# Varying a minibinder against Tegacovirus non-structural protein 3a

The target is non-structural protein 3a from Tegacovirus.

Target sequence: MDIVKSIYTSVDAVLDELDCAYFAVTLKVEFKTGKLLVCIGFGDTLLAAKDKAYAKLGLSIIEEVNSHIVV

Starting binder sequence: MERVKELQDEKMSKILREMIYLMVEGGEETVEEAFDIMDDLFERQAEVLVRLLKGEISEEEAERELERIFDEHERKMREVVDEVERQ

This is the structural model for those sequences.
């Protein structure tokens, strides 16, 4: 079952003056129903940023699958 | 950084679409495997990006290294997808 119309995800990284890295992860998912998930996560590790950006993805997918069953 | 960003945007979107397919169609163990692949991909990217930002490698070296990392993880994810589709 393909419920996704379009997907975009991105990674951005910068260093501060102390060579400490900071990361941002962006997630944009447009479902075929027209619903849109847009999240951004920040962290001092890339996984922390990803976890925050992707936090709602699982629930959003479940909701979209369930909406296909009802409709 | 423009070349690296274009590579990341292309490759990450492709791998993410496959992961979402597995989240819909796969069982619990399959979804866990897909997340493990994705987490490793993010960790490997971070290592390369930090080296690039510190000037330890060139943009061309970073692009080459990221392309290898993306191709490896795309292959791994596709193998999981193929197994699901054989069932």
């Amino acid at each position: 079952m393909d419920i996704v119309k379009s997907i975009y995800t991105s990674v951005d990284a910068v260093l501060d003056e102390l060579d400490c890295a900071y990361f941002a992860v962006t997630l944009k998912v447009e479902f075929k129903t027209g619903k849109l998930l847009v999240c951004i996560g920040f962290g001092d590790t890339l996984l922390a940023a990803k976890d925050k950006a992707y936090a709602k993805l699982g629930l959003s997918i479940i909701e979209e699958v369930n909406s296909h069953i009802v409709v | 950084m423009e070349r690296v960003k274009e590579l990341q945007d292309e490759k990450m979107s492709k791998i993410l679409r496959e992961m979402i397919y597995l989240m819909v169609e796969g069982g619990e163990e399959t979804v866990e495997e897909a997340f493990d692949i994705m987490d490793d991909l993010f960790e490997r990217q971070a290592e390369v990006l930090v080296r690039l930002l510190k000037g330890e490698i060139s943009e061309e070296e970073a692009e080459r290294e990221l392309e290898r990392i993306f191709d490896e993880h795309e292959r791994k994810m596709r193998e999981v997808v193929d197994e699901v589709e054989r069932q």

All structures and binding effects here are predictions, so laboratory measurements could tell a different story.

## Variant 1

The starting binder, our working design, receives two mutations in its first helix: aspartate 9 to asparagine and leucine 16 to phenylalanine. Asp9 rests on target Tyr8, and Leu16 on target Ile7, Thr9 and Tyr54.

Computed binding goes down sharply, and neither mutation is kept. Phe16 trades target Ile7 for Leu27, while binder Arg17 and Ile20 also lose Ile7. The ring may be too bulky, though this variant cannot separate the two mutations.

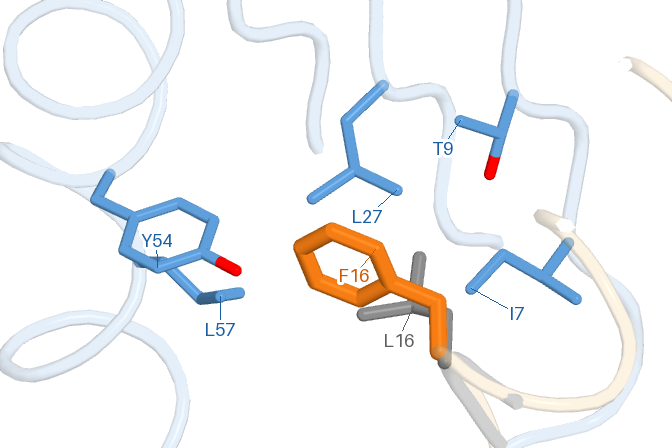
Leucine 16 to phenylalanine, with the old side chain gray, the new one orange, and target residues including Ile7, Leu27 and Tyr54 blue. In every panel, a dashed line is a polar contact in that particular model; the discussion ignores those that don't recur across predictions.

## Variant 2

A single mutation, leucine 16 to tyrosine, replaces the binder side chain lying against target Ile7, Thr9 and Tyr54.

Computed binding goes down, so leucine stays. Tyr16 keeps those partners, adds target Leu27 and hydrogen-bonds to Tyr54, but binder Ile20 loses target Ile7 and Leu57. Accommodating a larger residue probably costs more than its new contacts repay.

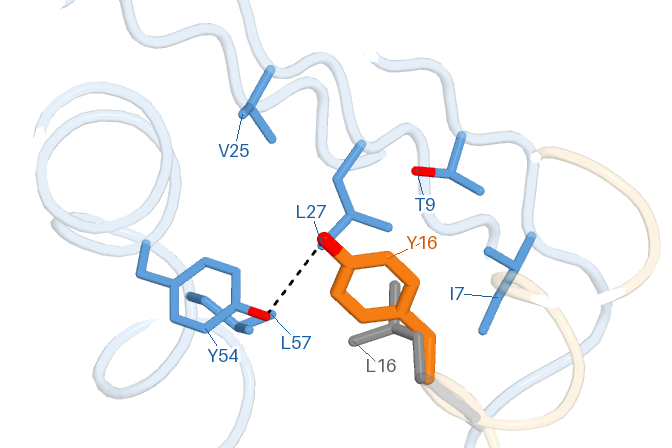
Leucine 16 to tyrosine, among target Ile7, Thr9, Leu27 and Tyr54.

## Variant 3

Next comes arginine 17 to valine. Binder Arg17 forms a salt bridge with target Asp2, hydrogen-bonds to the backbone of target Lys5 and leans on Ile7.

The mutation sends computed binding down and is dropped. Val17 only grazes target Ile7. A short hydrocarbon can replace neither polar interaction, which likely explains the loss.

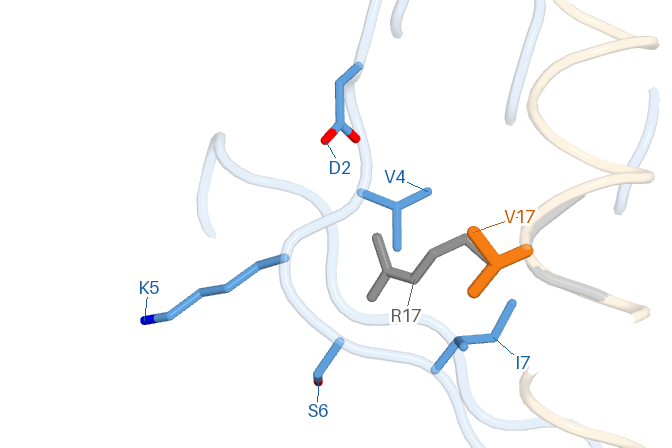
Arginine 17 to valine, near target Asp2, Lys5 and Ile7.

## Variant 4

This variant pairs serine 13 to valine with leucine 16 to tryptophan. Binder Ser13 merely brushes target Ile7, Tyr8 and Thr9, a helical turn from where Leu16 meets target Ile7, Thr9 and Tyr54.

Computed binding goes down, and the pair is set aside. Val13 settles against target Ile7. Trp16 reaches target Leu27 and Leu57 and hydrogen-bonds to Tyr54, but leaves Ile7 and Thr9. Bulk at position 16 is again a plausible cause, although valine may contribute.

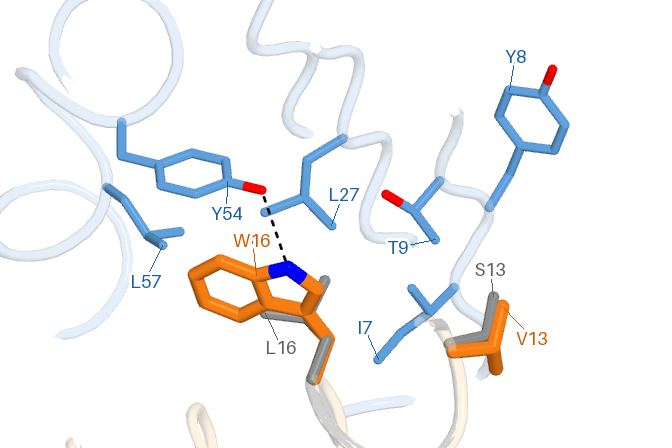
Serine 13 to valine and leucine 16 to tryptophan, with target Ile7, Leu27 and Tyr54.

## Variant 5

Each binder helix takes a mutation: glutamate 25 to leucine and leucine 49 to aspartate. Glu25 touches target Met1 and hydrogen-bonds to its backbone, while Leu49 sits on target Ala13.

Computed binding holds about level, and the working design stands. Leu25 nearly loses target Met1, and Asp49 still meets Ala13. New hydrogen bonds from binder Asp9 and Ser13 may compensate, or both positions may simply be tolerant.

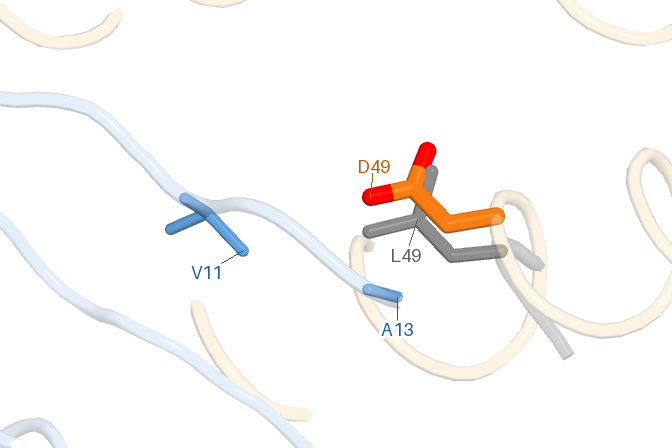
Leucine 49 to aspartate, beside target Val11 and Ala13.

## Variant 6

In the binder's second helix, glutamate 43 to phenylalanine replaces a residue that lies against target Leu47.

There is little change in computed binding, so the mutation is not adopted. Phe43 finds no lasting partner, even with a hydrophobic leucine nearby. The original contact appears to contribute little.

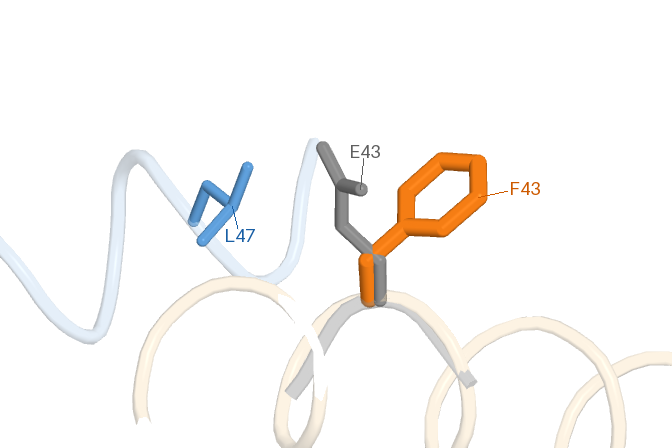
Glutamate 43 to phenylalanine, with target Leu47.

## Variant 7

Valine 50 to leucine lengthens a binder side chain that touches target Phe23.

Computed binding stays about the same, and valine remains. Leu50 meets the same ring and gains no other partner, so the extra carbon seems to add nothing useful.

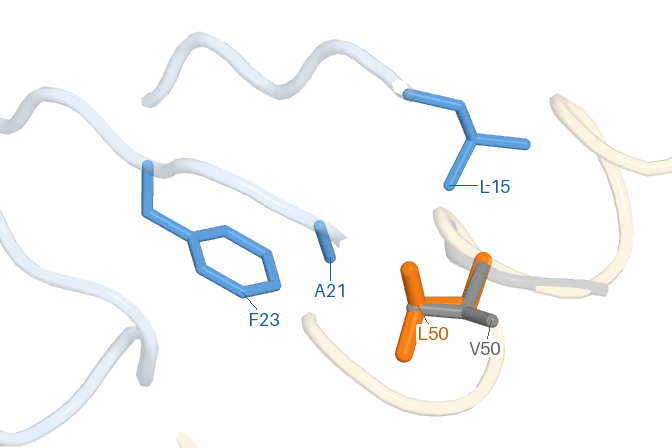
Valine 50 to leucine, near target Leu15, Ala21 and Phe23.

## Variant 8

Here the binder takes leucine 16 to arginine and leucine 49 to methionine. Leu16 contacts target Ile7, Thr9 and Tyr54, and Leu49 contacts target Ala13.

Computed binding goes down steeply, and both leucines stay. The variant cannot be placed reliably on the target, so its contacts offer no explanation. A long, positively charged side chain may fit poorly at position 16, but methionine's share is unknown.

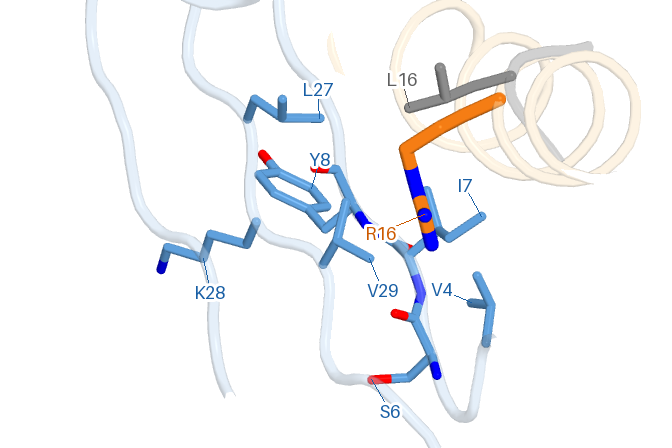
Leucine 16 to arginine, overlaid on the working design's pose, with target Ile7, Leu27 and Val29.

## Variant 9

Leucine 16 to phenylalanine now accompanies glutamate 43 to proline. Binder Leu16 lies on target Ile7, Thr9 and Tyr54, and binder Glu43 on target Leu47.

Together they drive computed binding far down and are discarded. Phe16 touches target Thr9, Leu27 and Lys50, giving up Ile7 and Tyr54, while Pro43 has no stable contact. The ring may crowd the interface, and proline, lacking a backbone amide hydrogen, may disturb the helix.

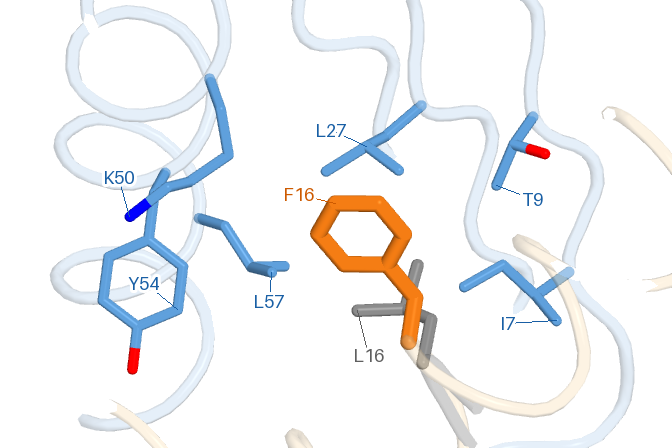
Leucine 16 to phenylalanine, among target Thr9, Leu27, Lys50 and Tyr54.

## Variant 10

Two binder neighbors change together: leucine 16 to tryptophan and isoleucine 20 to leucine. Leu16 touches target Ile7, Thr9 and Tyr54, while Ile20 nestles among target Val4, Ile7, Leu57 and Ile61.

Computed binding goes down by a wide margin, leaving the working design unchanged. No dependable bound arrangement emerges from which to read contacts. Reshaping adjacent helical turns may spoil the hydrophobic fit.

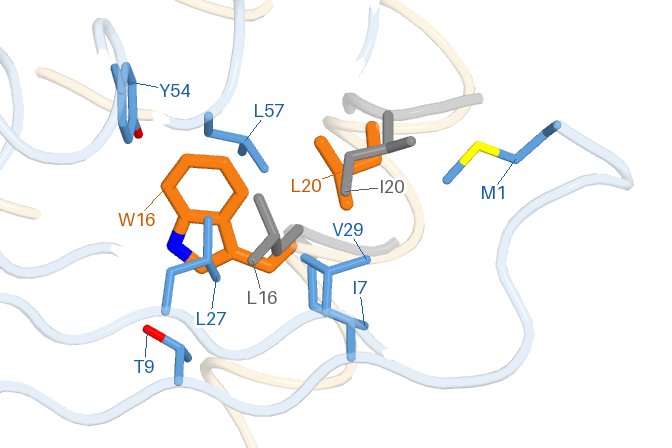
Leucine 16 to tryptophan and isoleucine 20 to leucine, with target Ile7, Tyr54 and Leu57.

## Variant 11

The mutations are lysine 5 to glutamine and valine 24 to isoleucine. Binder Lys5 forms a salt bridge with target Asp12 and hydrogen-bonds to the Val11 backbone. Binder Val24 touches target Met1, Ile3 and Val65.

Computed binding hardly moves, and neither is kept. Gln5 loses both polar interactions, and Ile24 exchanges target Val65 for Ile61. Hydrogen bonds gained by binder Asp9 and Ser13 may offset the losses.

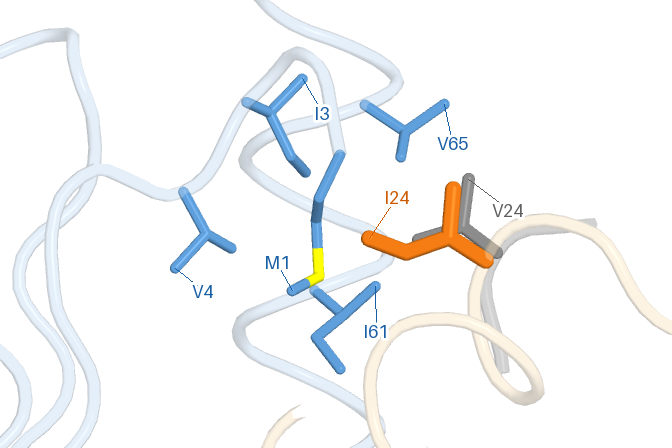
Valine 24 to isoleucine, among target Met1, Ile3, Ile61 and Val65.

## Variant 12

Leucine 16 to glutamate puts an acidic group where the binder meets target Ile7, Thr9 and Tyr54.

Computed binding is essentially unchanged, so leucine stays. Glu16 touches target Thr9, Leu27 and Tyr54, hydrogen-bonding to the last. Binder Arg17 and Ile20 lose target Ile7 here too, so that loss alone cannot explain the earlier declines. Size may matter more than polarity, since glutamate is smaller than arginine or the aromatic residues.

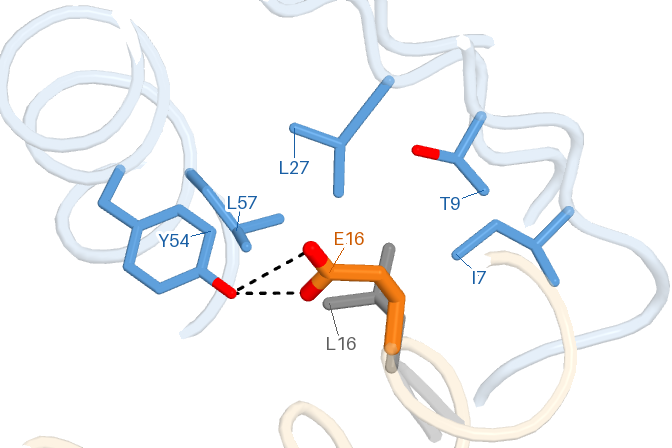
Leucine 16 to glutamate, with target Thr9, Leu27 and Tyr54.

## Variant 13

Aspartate 9 to asparagine is combined with glutamate 18 to leucine. Binder Asp9 rests on target Tyr8, whereas Glu18 has no consistent partner on the target.

The pair leaves computed binding about where it was and is not retained. Asn9 only skims target Thr9 and Ser10, and Leu18 remains unengaged. Neither original charge seems essential.

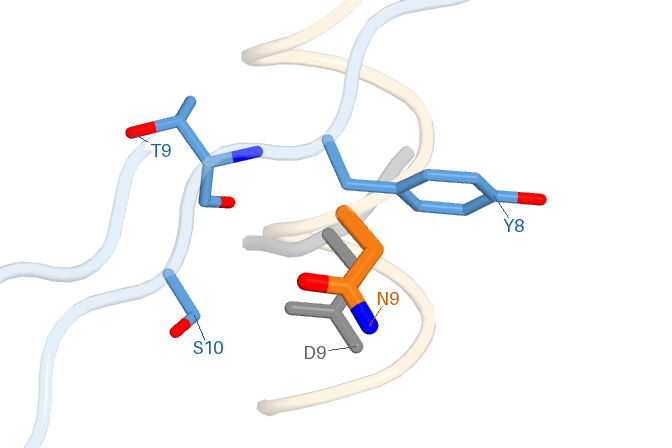
Aspartate 9 to asparagine, beside target Tyr8, Thr9 and Ser10.

## Variant 14

Glutamine 45 to tryptophan enlarges a binder residue that only just reaches target Val11 and Leu46.

Computed binding shows no clear change, and glutamine remains. Trp45 lies against both residues, but binder Lys5 loses its hydrogen bond to target Val11, and binder Phe42 loses target Tyr54. The gains and losses may cancel.

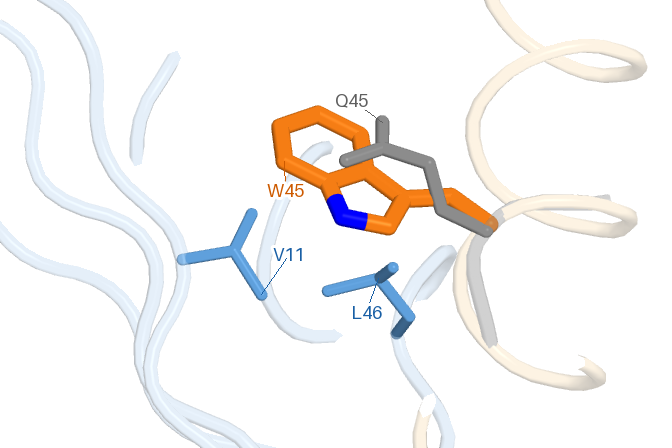
Glutamine 45 to tryptophan, with target Val11 and Leu46.

## Variant 15

This variant joins tyrosine 21 to phenylalanine with phenylalanine 42 to arginine. Binder Tyr21 makes no persistent target contact, while Phe42 sits among target Val11, Val25, Leu46, Lys50 and Tyr54.

Computed binding comes out roughly even, and the working design stands. Phe21 stays unengaged. Arg42 lies along target Leu46 and Leu47 and hydrogen-bonds to Tyr54, which may make up for the missing ring.

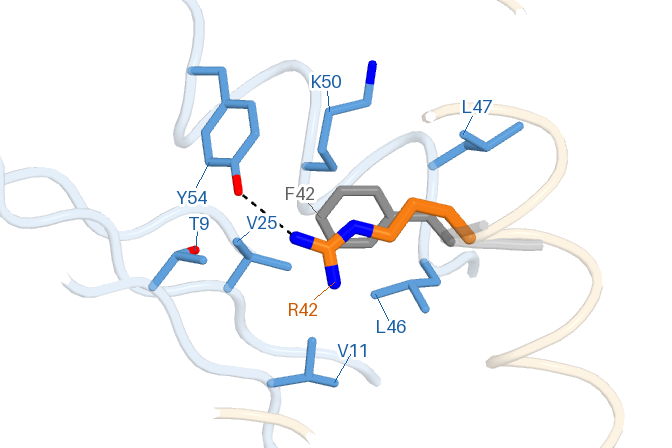
Phenylalanine 42 to arginine, near target Leu46, Leu47 and Tyr54.

## Variant 16

Aspartate 9 to asparagine now appears alone, removing the charge from the binder residue against target Tyr8.

With computed binding about the same, aspartate stays. Asn9 preserves the contact, as its similar shape would suggest. This points to Phe16 as the main cause of the decline in variant 1.

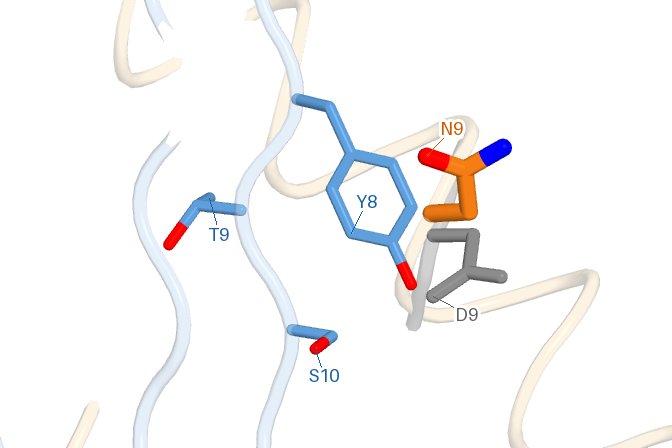
Aspartate 9 to asparagine, with target Tyr8, Thr9 and Ser10.

## Variant 17

Glutamate 43 to tyrosine alters the binder residue resting on target Leu47.

Computed binding remains about level, and the mutation is left behind. Like phenylalanine before it, Tyr43 forms no lasting contact, suggesting that the target offers no seat for a ring here.

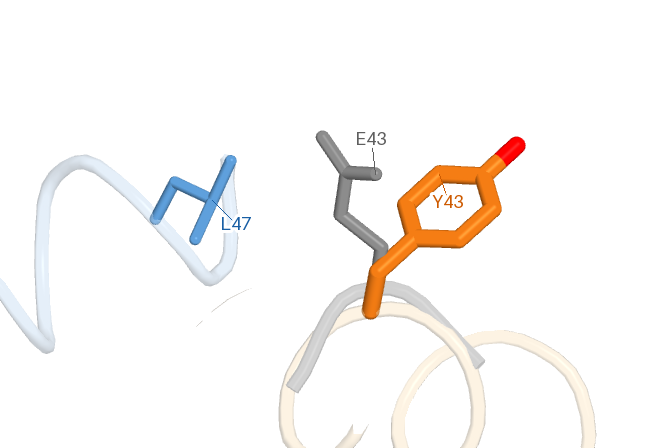
Glutamate 43 to tyrosine, with target Leu47.

## Variant 18

Alanine 46 to glutamate places a longer, charged side chain in the binder's second helix, where Ala46 touches target Phe23 and Leu46.

Computed binding goes up, and this variant becomes the working design. Glu46 keeps both partners, adds target Thr45 and hydrogen-bonds to the backbone of target Leu46. That leucine lies at the start of a helix, where backbone amides often lack partners. The carboxylate probably caps this helix end, a site well suited to negative charge.

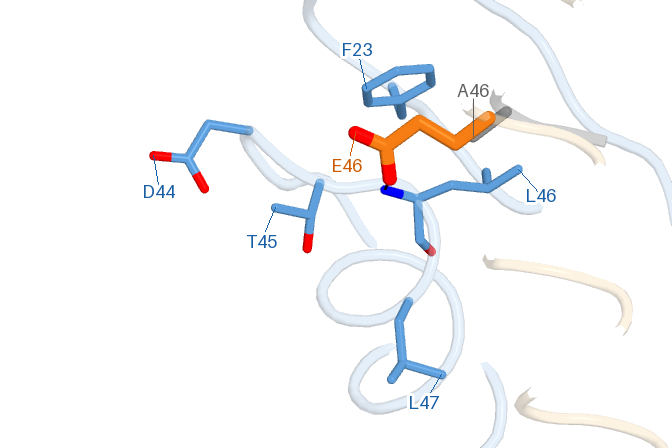
Alanine 46 to glutamate, with target Phe23, Thr45 and Leu46.

## Variant 19

With Glu46 in place, the binder takes phenylalanine 42 to tyrosine and glutamate 43 to arginine. In the working design, Phe42 touches target Val25, Leu46, Lys50 and Tyr54, and Glu43 touches target Leu47.

Computed binding goes up, and both mutations are carried forward. Tyr42 loses target Val25 but keeps the other partners and hydrogen-bonds to Tyr54, which binder Phe35 now also touches. Arg43 scarcely reaches target Leu47. Tyrosine may combine ring packing with the kind of hydrogen bond Arg42 made, while reversing the charge at position 43 may ease repulsion from target Asp51. Neither mutation is tested alone, so the credit cannot be divided.

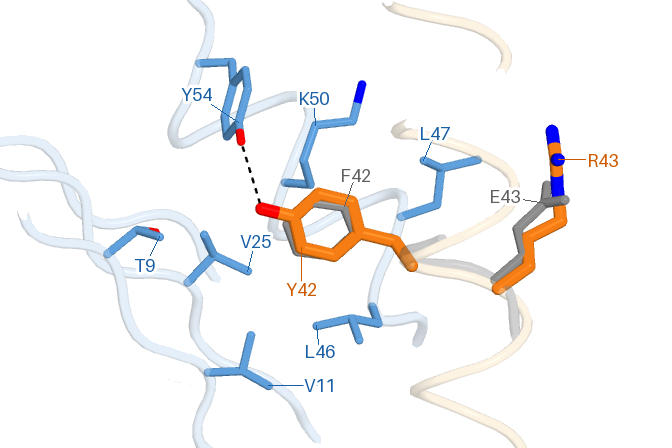
Phenylalanine 42 to tyrosine and glutamate 43 to arginine, with target Leu46, Leu47, Lys50 and Tyr54.

## What the target wants from a binder

The best design is variant 19, carrying phenylalanine 42 to tyrosine, glutamate 43 to arginine and alanine 46 to glutamate. Its computed binding is far above that of the starting binder, and its interface is predicted with confidence.

Final binder sequence: MERVKELQDEKMSKILREMIYLMVEGGEETVEEAFDIMDDLYRRQEEVLVRLLKGEISEEEAERELERIFDEHERKMREVVDEVERQ

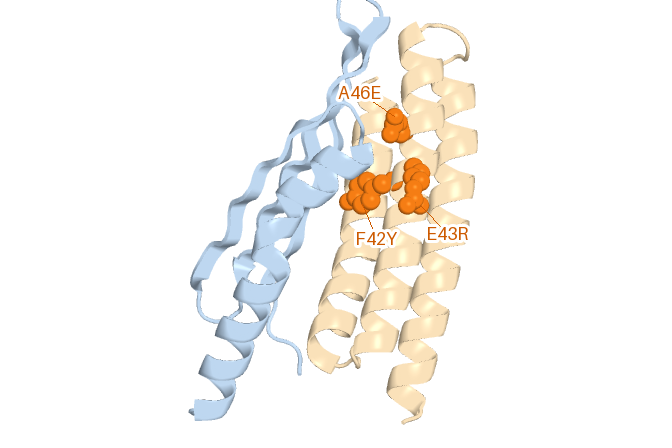
The final complex, with the target pale blue, the binder pale orange and side chains that differ from the start as orange spheres.

On the binder's first helix, the predictions favor a hydrophobic stripe of Leu16, Ile20, Met23 and Val24, facing a target surface that includes Ile7, Tyr54, Leu57 and Ile61. Position 16 appears to need moderate size, with glutamate tolerated in place of leucine. At position 17, long, charged arginine is preferred to valine.

On the second helix, they favor glutamate at 46, bonding to the backbone of target Leu46, and tyrosine at 42, bonding to target Tyr54, accompanied by arginine at 43. Binder Asp39 pairs with target Lys50, and binder Leu53 covers target Ala13 through Leu15, though neither position is varied.

The predictions argue against aromatic residues at binder position 16 and, less certainly, against arginine there or proline at 43. Extra hydrophobic bulk at 43, 45 or 50 brings no computed benefit. Both favored variants instead add a hydrogen bond from the second helix while preserving most of its packing.